Side-chain replacements in a minibinder against a glycoside hydrolase 105 family protein

The surface covered by this 77-residue minibinder lay on a bacterial glycoside hydrolase 105 family protein. It consisted largely of loops with exposed backbone and a neighbouring helical stretch, and it carried several positively charged side chains.

Target sequence: MSQKSNRPELLQRIETLIDNLTAIHDNSGQYLQRLADGRVIDTKGWEGWEWTHGIGLFGLFRYQQLTGSPRARQLIDDWFSARFAEGTPEKNINTACPFLTLALRYQQEPRSDWRAYLDRWGEAIYRQMPRTDEGCLQHVTYESAHQQQIWDDTLMMAVLPLAILGKMFDKRRWVEEAIYQFLQHLHYLSDRQSGLWYHGWHFAGRHHFAGALWARGNSWITLAIPELLEMLDLDEHDAVYRQLQNTLQIQVAALARCQSDNGLWPTLLNDPDSYLEASATAGFAAGIFKAIRLGYLNAHYLPVAERACQGIIDHISPQGELLQVSFGTAMGHDLDHYRHIPLTAMPYGQAMAMLCLVEALHRTL

Starting binder sequence: MKKEKKSLDENRDILDDKFEEYVEEKYGGDGEDSKLSYNERYAALQKAVKIQRKAYKKGLDVDDLDLEKLFEEVLNS

The two are predicted to dock like this:
Amino acid sequence: MSQKSNRPELLQRIETLIDNLTAIHDNSGQYLQRLADGRVIDTKGWEGWEWTHGIGLFGLFRYQQLTGSPRARQLIDDWFSARFAEGTPEKNINTACPFLTLALRYQQEPRSDWRAYLDRWGEAIYRQMPRTDEGCLQHVTYESAHQQQIWDDTLMMAVLPLAILGKMFDKRRWVEEAIYQFLQHLHYLSDRQSGLWYHGWHFAGRHHFAGALWARGNSWITLAIPELLEMLDLDEHDAVYRQLQNTLQIQVAALARCQSDNGLWPTLLNDPDSYLEASATAGFAAGIFKAIRLGYLNAHYLPVAERACQGIIDHISPQGELLQVSFGTAMGHDLDHYRHIPLTAMPYGQAMAMLCLVEALHRTL
Amino acid sequence: MKKEKKSLDENRDILDDKFEEYVEEKYGGDGEDSKLSYNERYAALQKAVKIQRKAYKKGLDVDDLDLEKLFEEVLNS
């Protein structure tokens, strides 16, 4: 049975998630990343600039947006102030992720210094970043150009930032490009038989690598569709609206069939023996809750999100760590790759739990 | 008067703008008639950015670099 937490309990749990978010660092040296320019990055630490920090910021944003939390707002603004003082990283798919939150903060509080970054990074996604055959955004990262590859991740990391920047700054071409990218990723990554998504596609080899129906990859879709539909504000008869709504419905129906008894999902959605993974679970819950709240998904699926949310609450440690969170990964070339991604606290994991609990808060209003 | 040292991002923005001007003049814009693909432009620009970052660590601004020479080196390497 789903257990609904009351509003004060939800607020307290979110505050403890934030406490942990800002305290994460790599004590072991196992997760450090050495860049070609000699810098060593703590990929778990809050003071880096990667997709995990971009998702971290987005969780903080949705919390302060709903509650007015000055703590969460200040954490966002301080992160950007510090990172801009250090200098922004090379522009790639993963380093674009924080600009979703900066765009949303700019809408709340316009600043000319933020506007300059938003213009530059929007133009970079639109025109500078490389494309694969057939014009898809190539999943270029620090580690590799990932030649001719598209990944689920790109929709959340770069396509959503492009969409909101396009809407905000009346850049019709940016909005059109974001829609095109979403539809192209749908075309190549959605598995029509299951309704779930593959992690990636290789245009030169014309294959899906391991063929993994990976939970975290799918959670980017479950999160990104409601966000995109909200940004675009399309009429319900618009063909893009109908396609994205149908895609989400099909995916959520498939997710409902593979949810485990404790509300979590296995890291490989079609392998119930793979470990249960909490970041994807939180993303599924957040996306399903939001879609139902905004009318994009039938309320029939509410129990799926409620069970997942309870599973997430049950996996927050007393110190505010979301347990069962997987580390970042390269593209897997076999399924065992995904089965062995290490479990460790990550900024994005804390934020996925925050997004889930923020949607639970919406339901107490 | 001594010019103030530009930030890393100010240098990056100047480099990006000058690179786009150079590519447009020498290789065509970003349309169908362009002599460079998105991938070629991005790869060359990232090489230039890495060189600029190293120069910045040594106290050099983008104004201290021979940009035309740099851009041809990264486009032809």

The binder's first helix faced the target loop running from G87 to K91, along with target Y117 and R120. Its second helix lay across target Q128 to R131, where binder Y42 rested against Q128, M129, P130 and V140 and hydrogen-bonded to the backbone of K91. All structures were predicted by computer, and all outcomes were calculated from their interfaces rather than measured.

1. The first candidate carried R53K, in the binder's second helix, where the arginine sat near another positive residue, target R39. Predicted binding was sharply reduced, and the starting design remained the incumbent. The candidate could not be placed reliably on the target. Since lysine kept the charge and the arginine had shown no favourable partner, the contacts did not explain the loss.

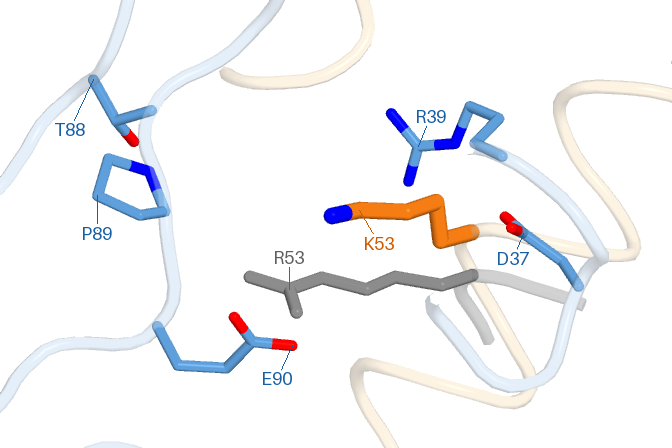
Binder replacement R53K, with the old side chain in gray, the new one in orange, and target D37, R39, T88, P89 and E90 in blue. Dashes in these pictures mark polar contacts in a single prediction; the description keeps to bonds found in a majority of the models.

2. D9P replaced a first-helix aspartate that nestled against target G87, T88 and Y117, hydrogen-bonding to the side chains of the last two and to the backbone of T88. The result was a large predicted loss. No dependable binding arrangement emerged, probably because proline could not supply those hydrogen bonds and also tends to distort a helix.

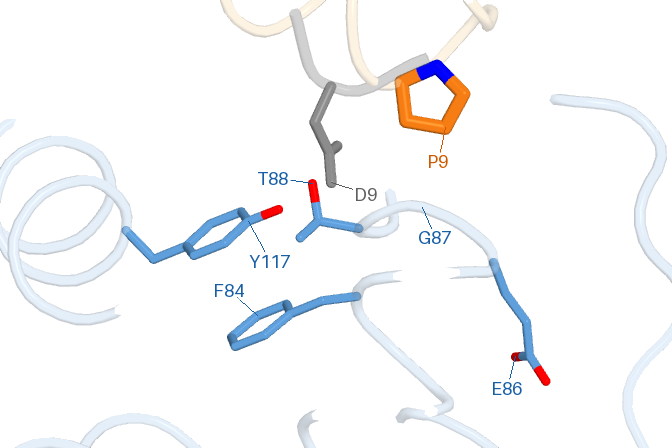
Binder replacement D9P beside target F84, E86, G87, T88 and Y117.

3. Further along the first helix, D16N replaced an aspartate that formed a salt bridge with target K91. The modelled interaction got much weaker, and the binder's position became uncertain. Asparagine is nearly the same size as aspartate but neutral, which suggested that the negative charge mattered here.

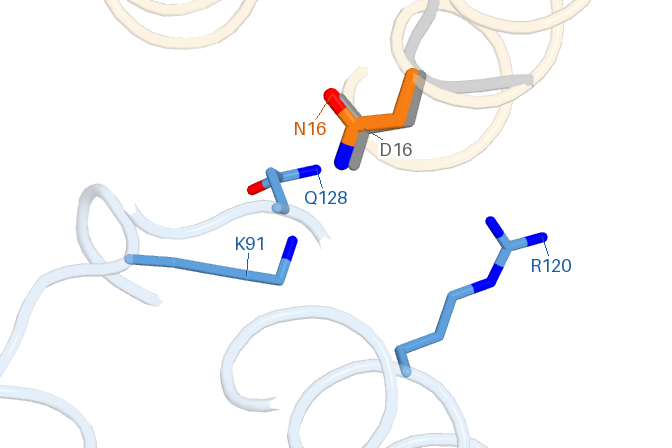
Binder replacement D16N, overlaid on the earlier design's pose, with target K91, R120 and Q128.

4. K50R changed a second-helix lysine that had no consistent contact with the target. This candidate outperformed the incumbent in silico and took its place. R50 formed a salt bridge with target E90, although it also approached the positive target R39, and binder L8 now rested against target G87. Arginine's broad guanidinium group pairs well with a carboxylate, and that pairing plausibly outweighed the nearby repulsion.

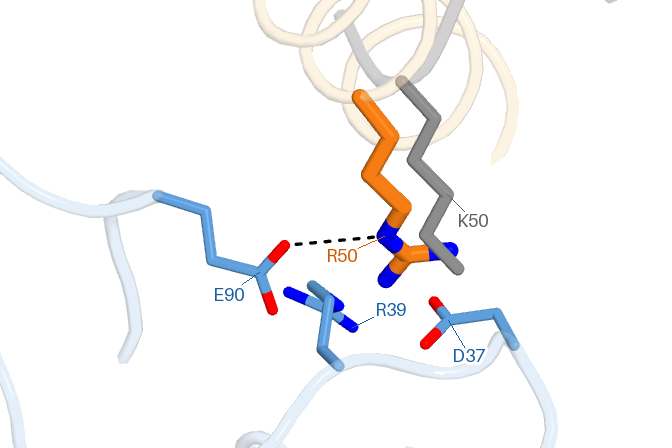
Binder replacement K50R with target D37, R39 and E90.

5. With R50 carried forward, D13E lengthened a first-helix aspartate that lay against target R120 and formed a salt bridge with it. The replacement was predicted to diminish binding greatly, and no trustworthy placement was found. Because the charge was preserved, the likely problem was geometry: one extra methylene group may have spoiled a close fit against the arginine.

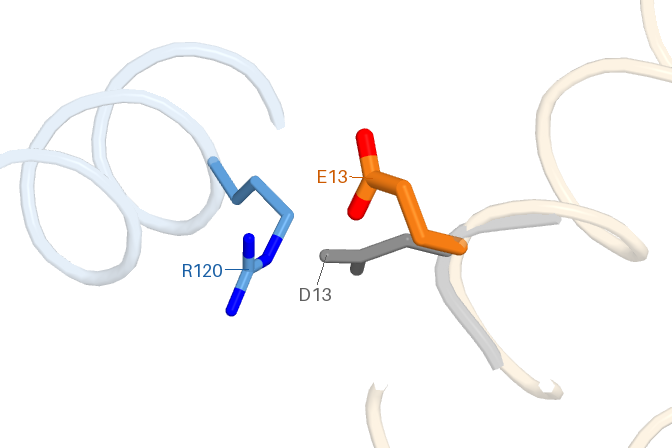
Binder replacement D13E next to target R120.

6. D9Q put glutamine in place of the binder aspartate that touched target G87 and hydrogen-bonded to T88 and Y117. It underperformed the incumbent by a wide margin in silico, leaving the complex poorly defined. Glutamine suits helices and can form hydrogen bonds, so helix distortion alone was unlikely to account for both results at this position. The site seemed to need aspartate's short reach, its charge, or both.

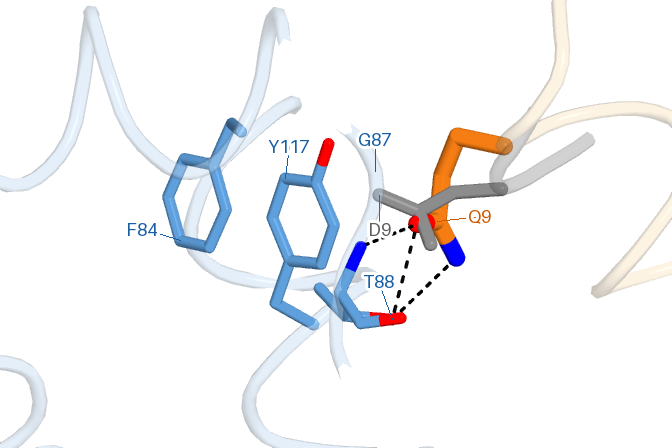
Binder replacement D9Q among target F84, G87, T88 and Y117.

7. In the second helix, L45S exchanged a leucine that leaned on target Q128 for a small polar residue. A large predicted loss followed, with no reliable docking arrangement. Serine offers little nonpolar surface and favours helices less than leucine does, so it may have weakened the contact, the binder's own structure, or both.

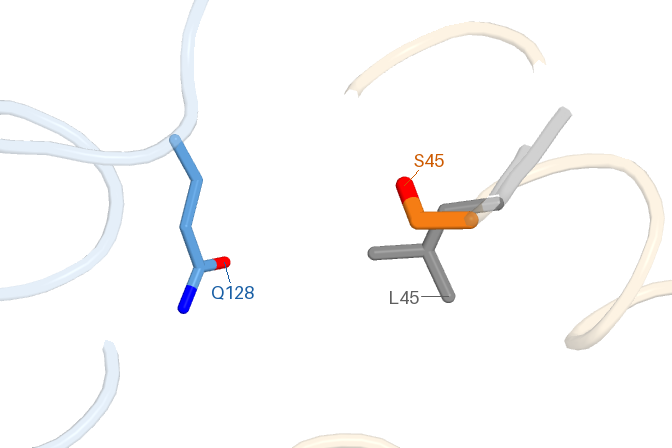
Binder replacement L45S near target Q128.

8. D16E lengthened the binder aspartate paired with target K91 while keeping its charge. Predicted binding was improved, and this candidate became the incumbent. E16 formed salt bridges with both target K91 and R120, and the backbone of binder D13 gained a hydrogen bond to R120, although binder N39 lost its contacts with target P130 and R131. The extra reach apparently let one carboxylate serve two positive partners. The same chemical change had thus fared very differently at binder positions 13 and 16, about one helical turn apart.

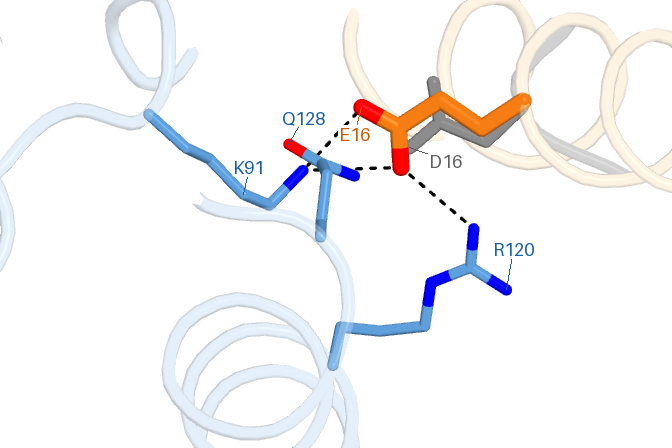
Binder replacement D16E with target K91, R120 and Q128.

9. On the design carrying D16E + K50R, Y38R replaced a second-helix tyrosine that by then only grazed target R127, P130 and R131. The modelled interaction got stronger, and the replacement was kept. R38 lay against all three residues and hydrogen-bonded to the backbone of target Y126, R127 and M129. Binder N39 regained its contacts with target P130 and R131 but lost a hydrogen bond to Q147, while binder L45 eased away from target Q128. Arginine can donate hydrogen bonds to several backbone carbonyls at once, which probably compensated for the like charge of target R131 nearby.

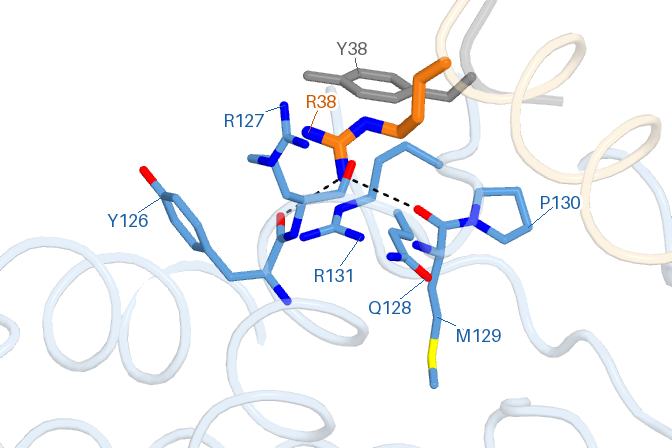
Binder replacement Y38R along target residues Y126 to R131.

10. L45V shortened the binder leucine, which now only brushed target Q128. Predicted binding was essentially unchanged, so the incumbent stayed. V45 made no persistent target contact, and binder R12 no longer pressed against target T88. Set beside L45S, this hinted that nonpolar character mattered more than touching Q128, although the two replacements were made in different incumbents.

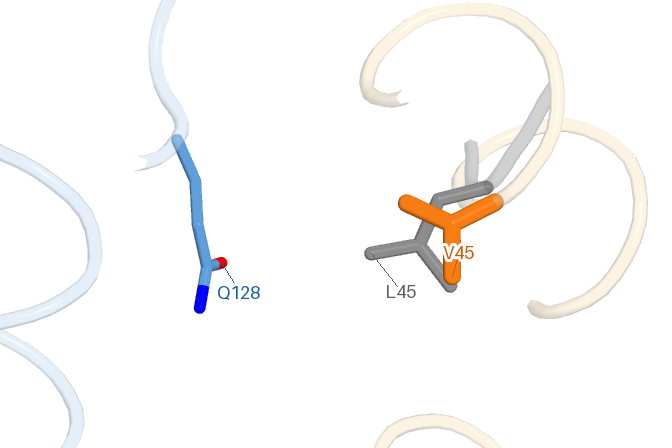
Binder replacement L45V near target Q128.

11. Q46Y introduced an aromatic ring in the second helix, where glutamine had made only glancing contact with target E90 and K91. This candidate heavily underperformed in silico. Y46 settled against target E90, and binder R50 was no longer close to target R39. Neither change looked harmful, so the contacts left the result unexplained; the bulky ring may have been a poor match for this charged loop.

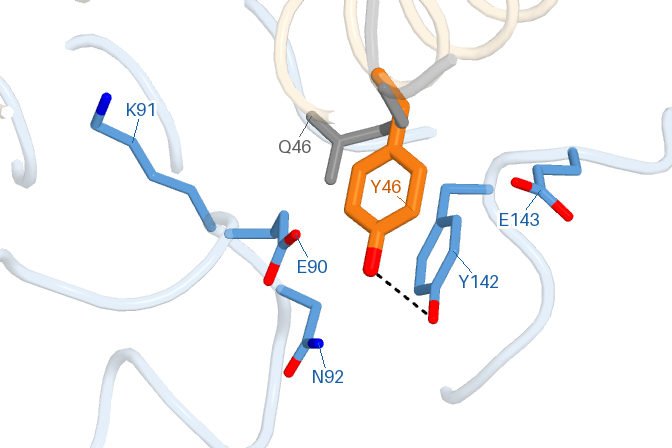
Binder replacement Q46Y with target E90, K91, N92, Y142 and E143.

12. D30E extended an aspartate in a binder loop that formed a salt bridge with target R127. The modelled interaction stayed about as strong, and the incumbent was retained. E30 kept the salt bridge and also lay against R127. A loop may absorb extra side-chain length more readily than a helix, letting either acid serve.

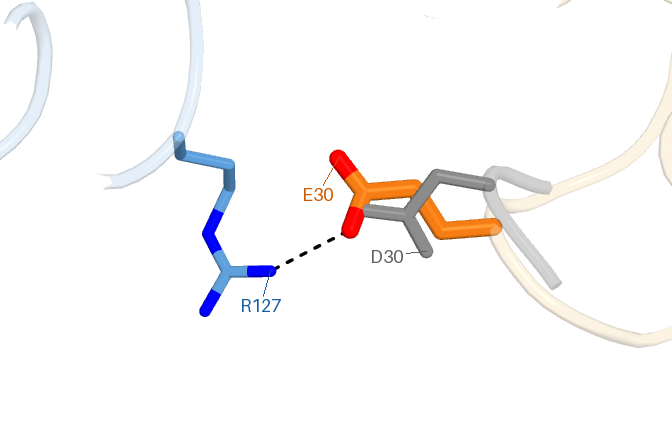
Binder replacement D30E next to target R127.

13. R53K was made in the current incumbent, where the binder arginine hydrogen-bonded to the backbone of target T88. There was no appreciable predicted gain or loss, and the replacement was not kept. K53 had no lasting target contact and binder R12 lost its packing against T88, while binder R50 gained packing against target E90. The same replacement had been very costly in the starting design, so the replacements accumulated since then may have made the interface more tolerant.

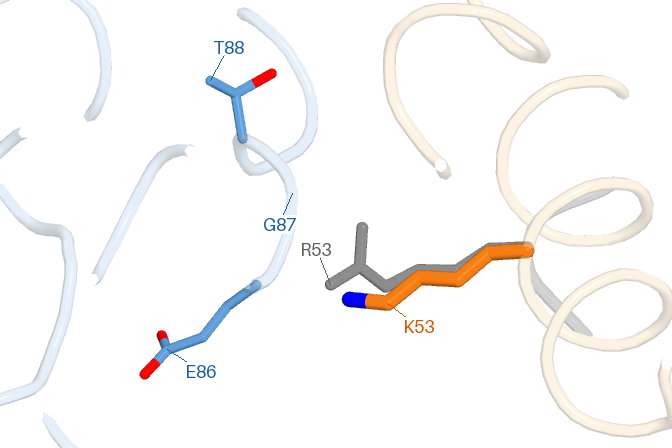
Binder replacement R53K with target E86, G87 and T88.

The best design overall carried D16E + Y38R + K50R. It far outperformed the starting design in silico, and its interface was predicted with confidence.

Final binder sequence: MKKEKKSLDENRDILEDKFEEYVEEKYGGDGEDSKLSRNERYAALQKAVRIQRKAYKKGLDVDDLDLEKLFEEVLNS

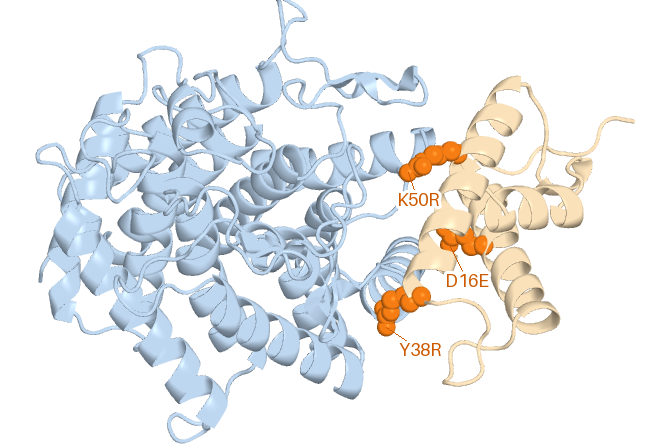
The whole final complex, with the target in pale blue, the binder in pale orange, and the side chains from D16E + Y38R + K50R as orange spheres.

Taken together, the predictions favoured an acidic first helix with carefully matched side-chain lengths: aspartate at binder position 9 for target T88 and Y117, aspartate at 13 for R120, and glutamate at 16 to span K91 and R120. Binder D17 added a salt bridge to target R120, while binder E20 and either acid at position 30 paired with target R127.

On the second helix, they favoured arginine at 38 for the target backbone around R127, arginine at 50 for target E90, and a nonpolar residue at 45. Binder R12, N39 and Y42 also hydrogen-bonded to the target backbone but were never varied. The choices predicted to be worth avoiding were proline or glutamine at 9, a longer acid at 13, a neutral amide at 16, serine at 45 and tyrosine at 46. Arginine was the safer residue at 53, where lysine was tolerated only in the design with the stronger modelled interface.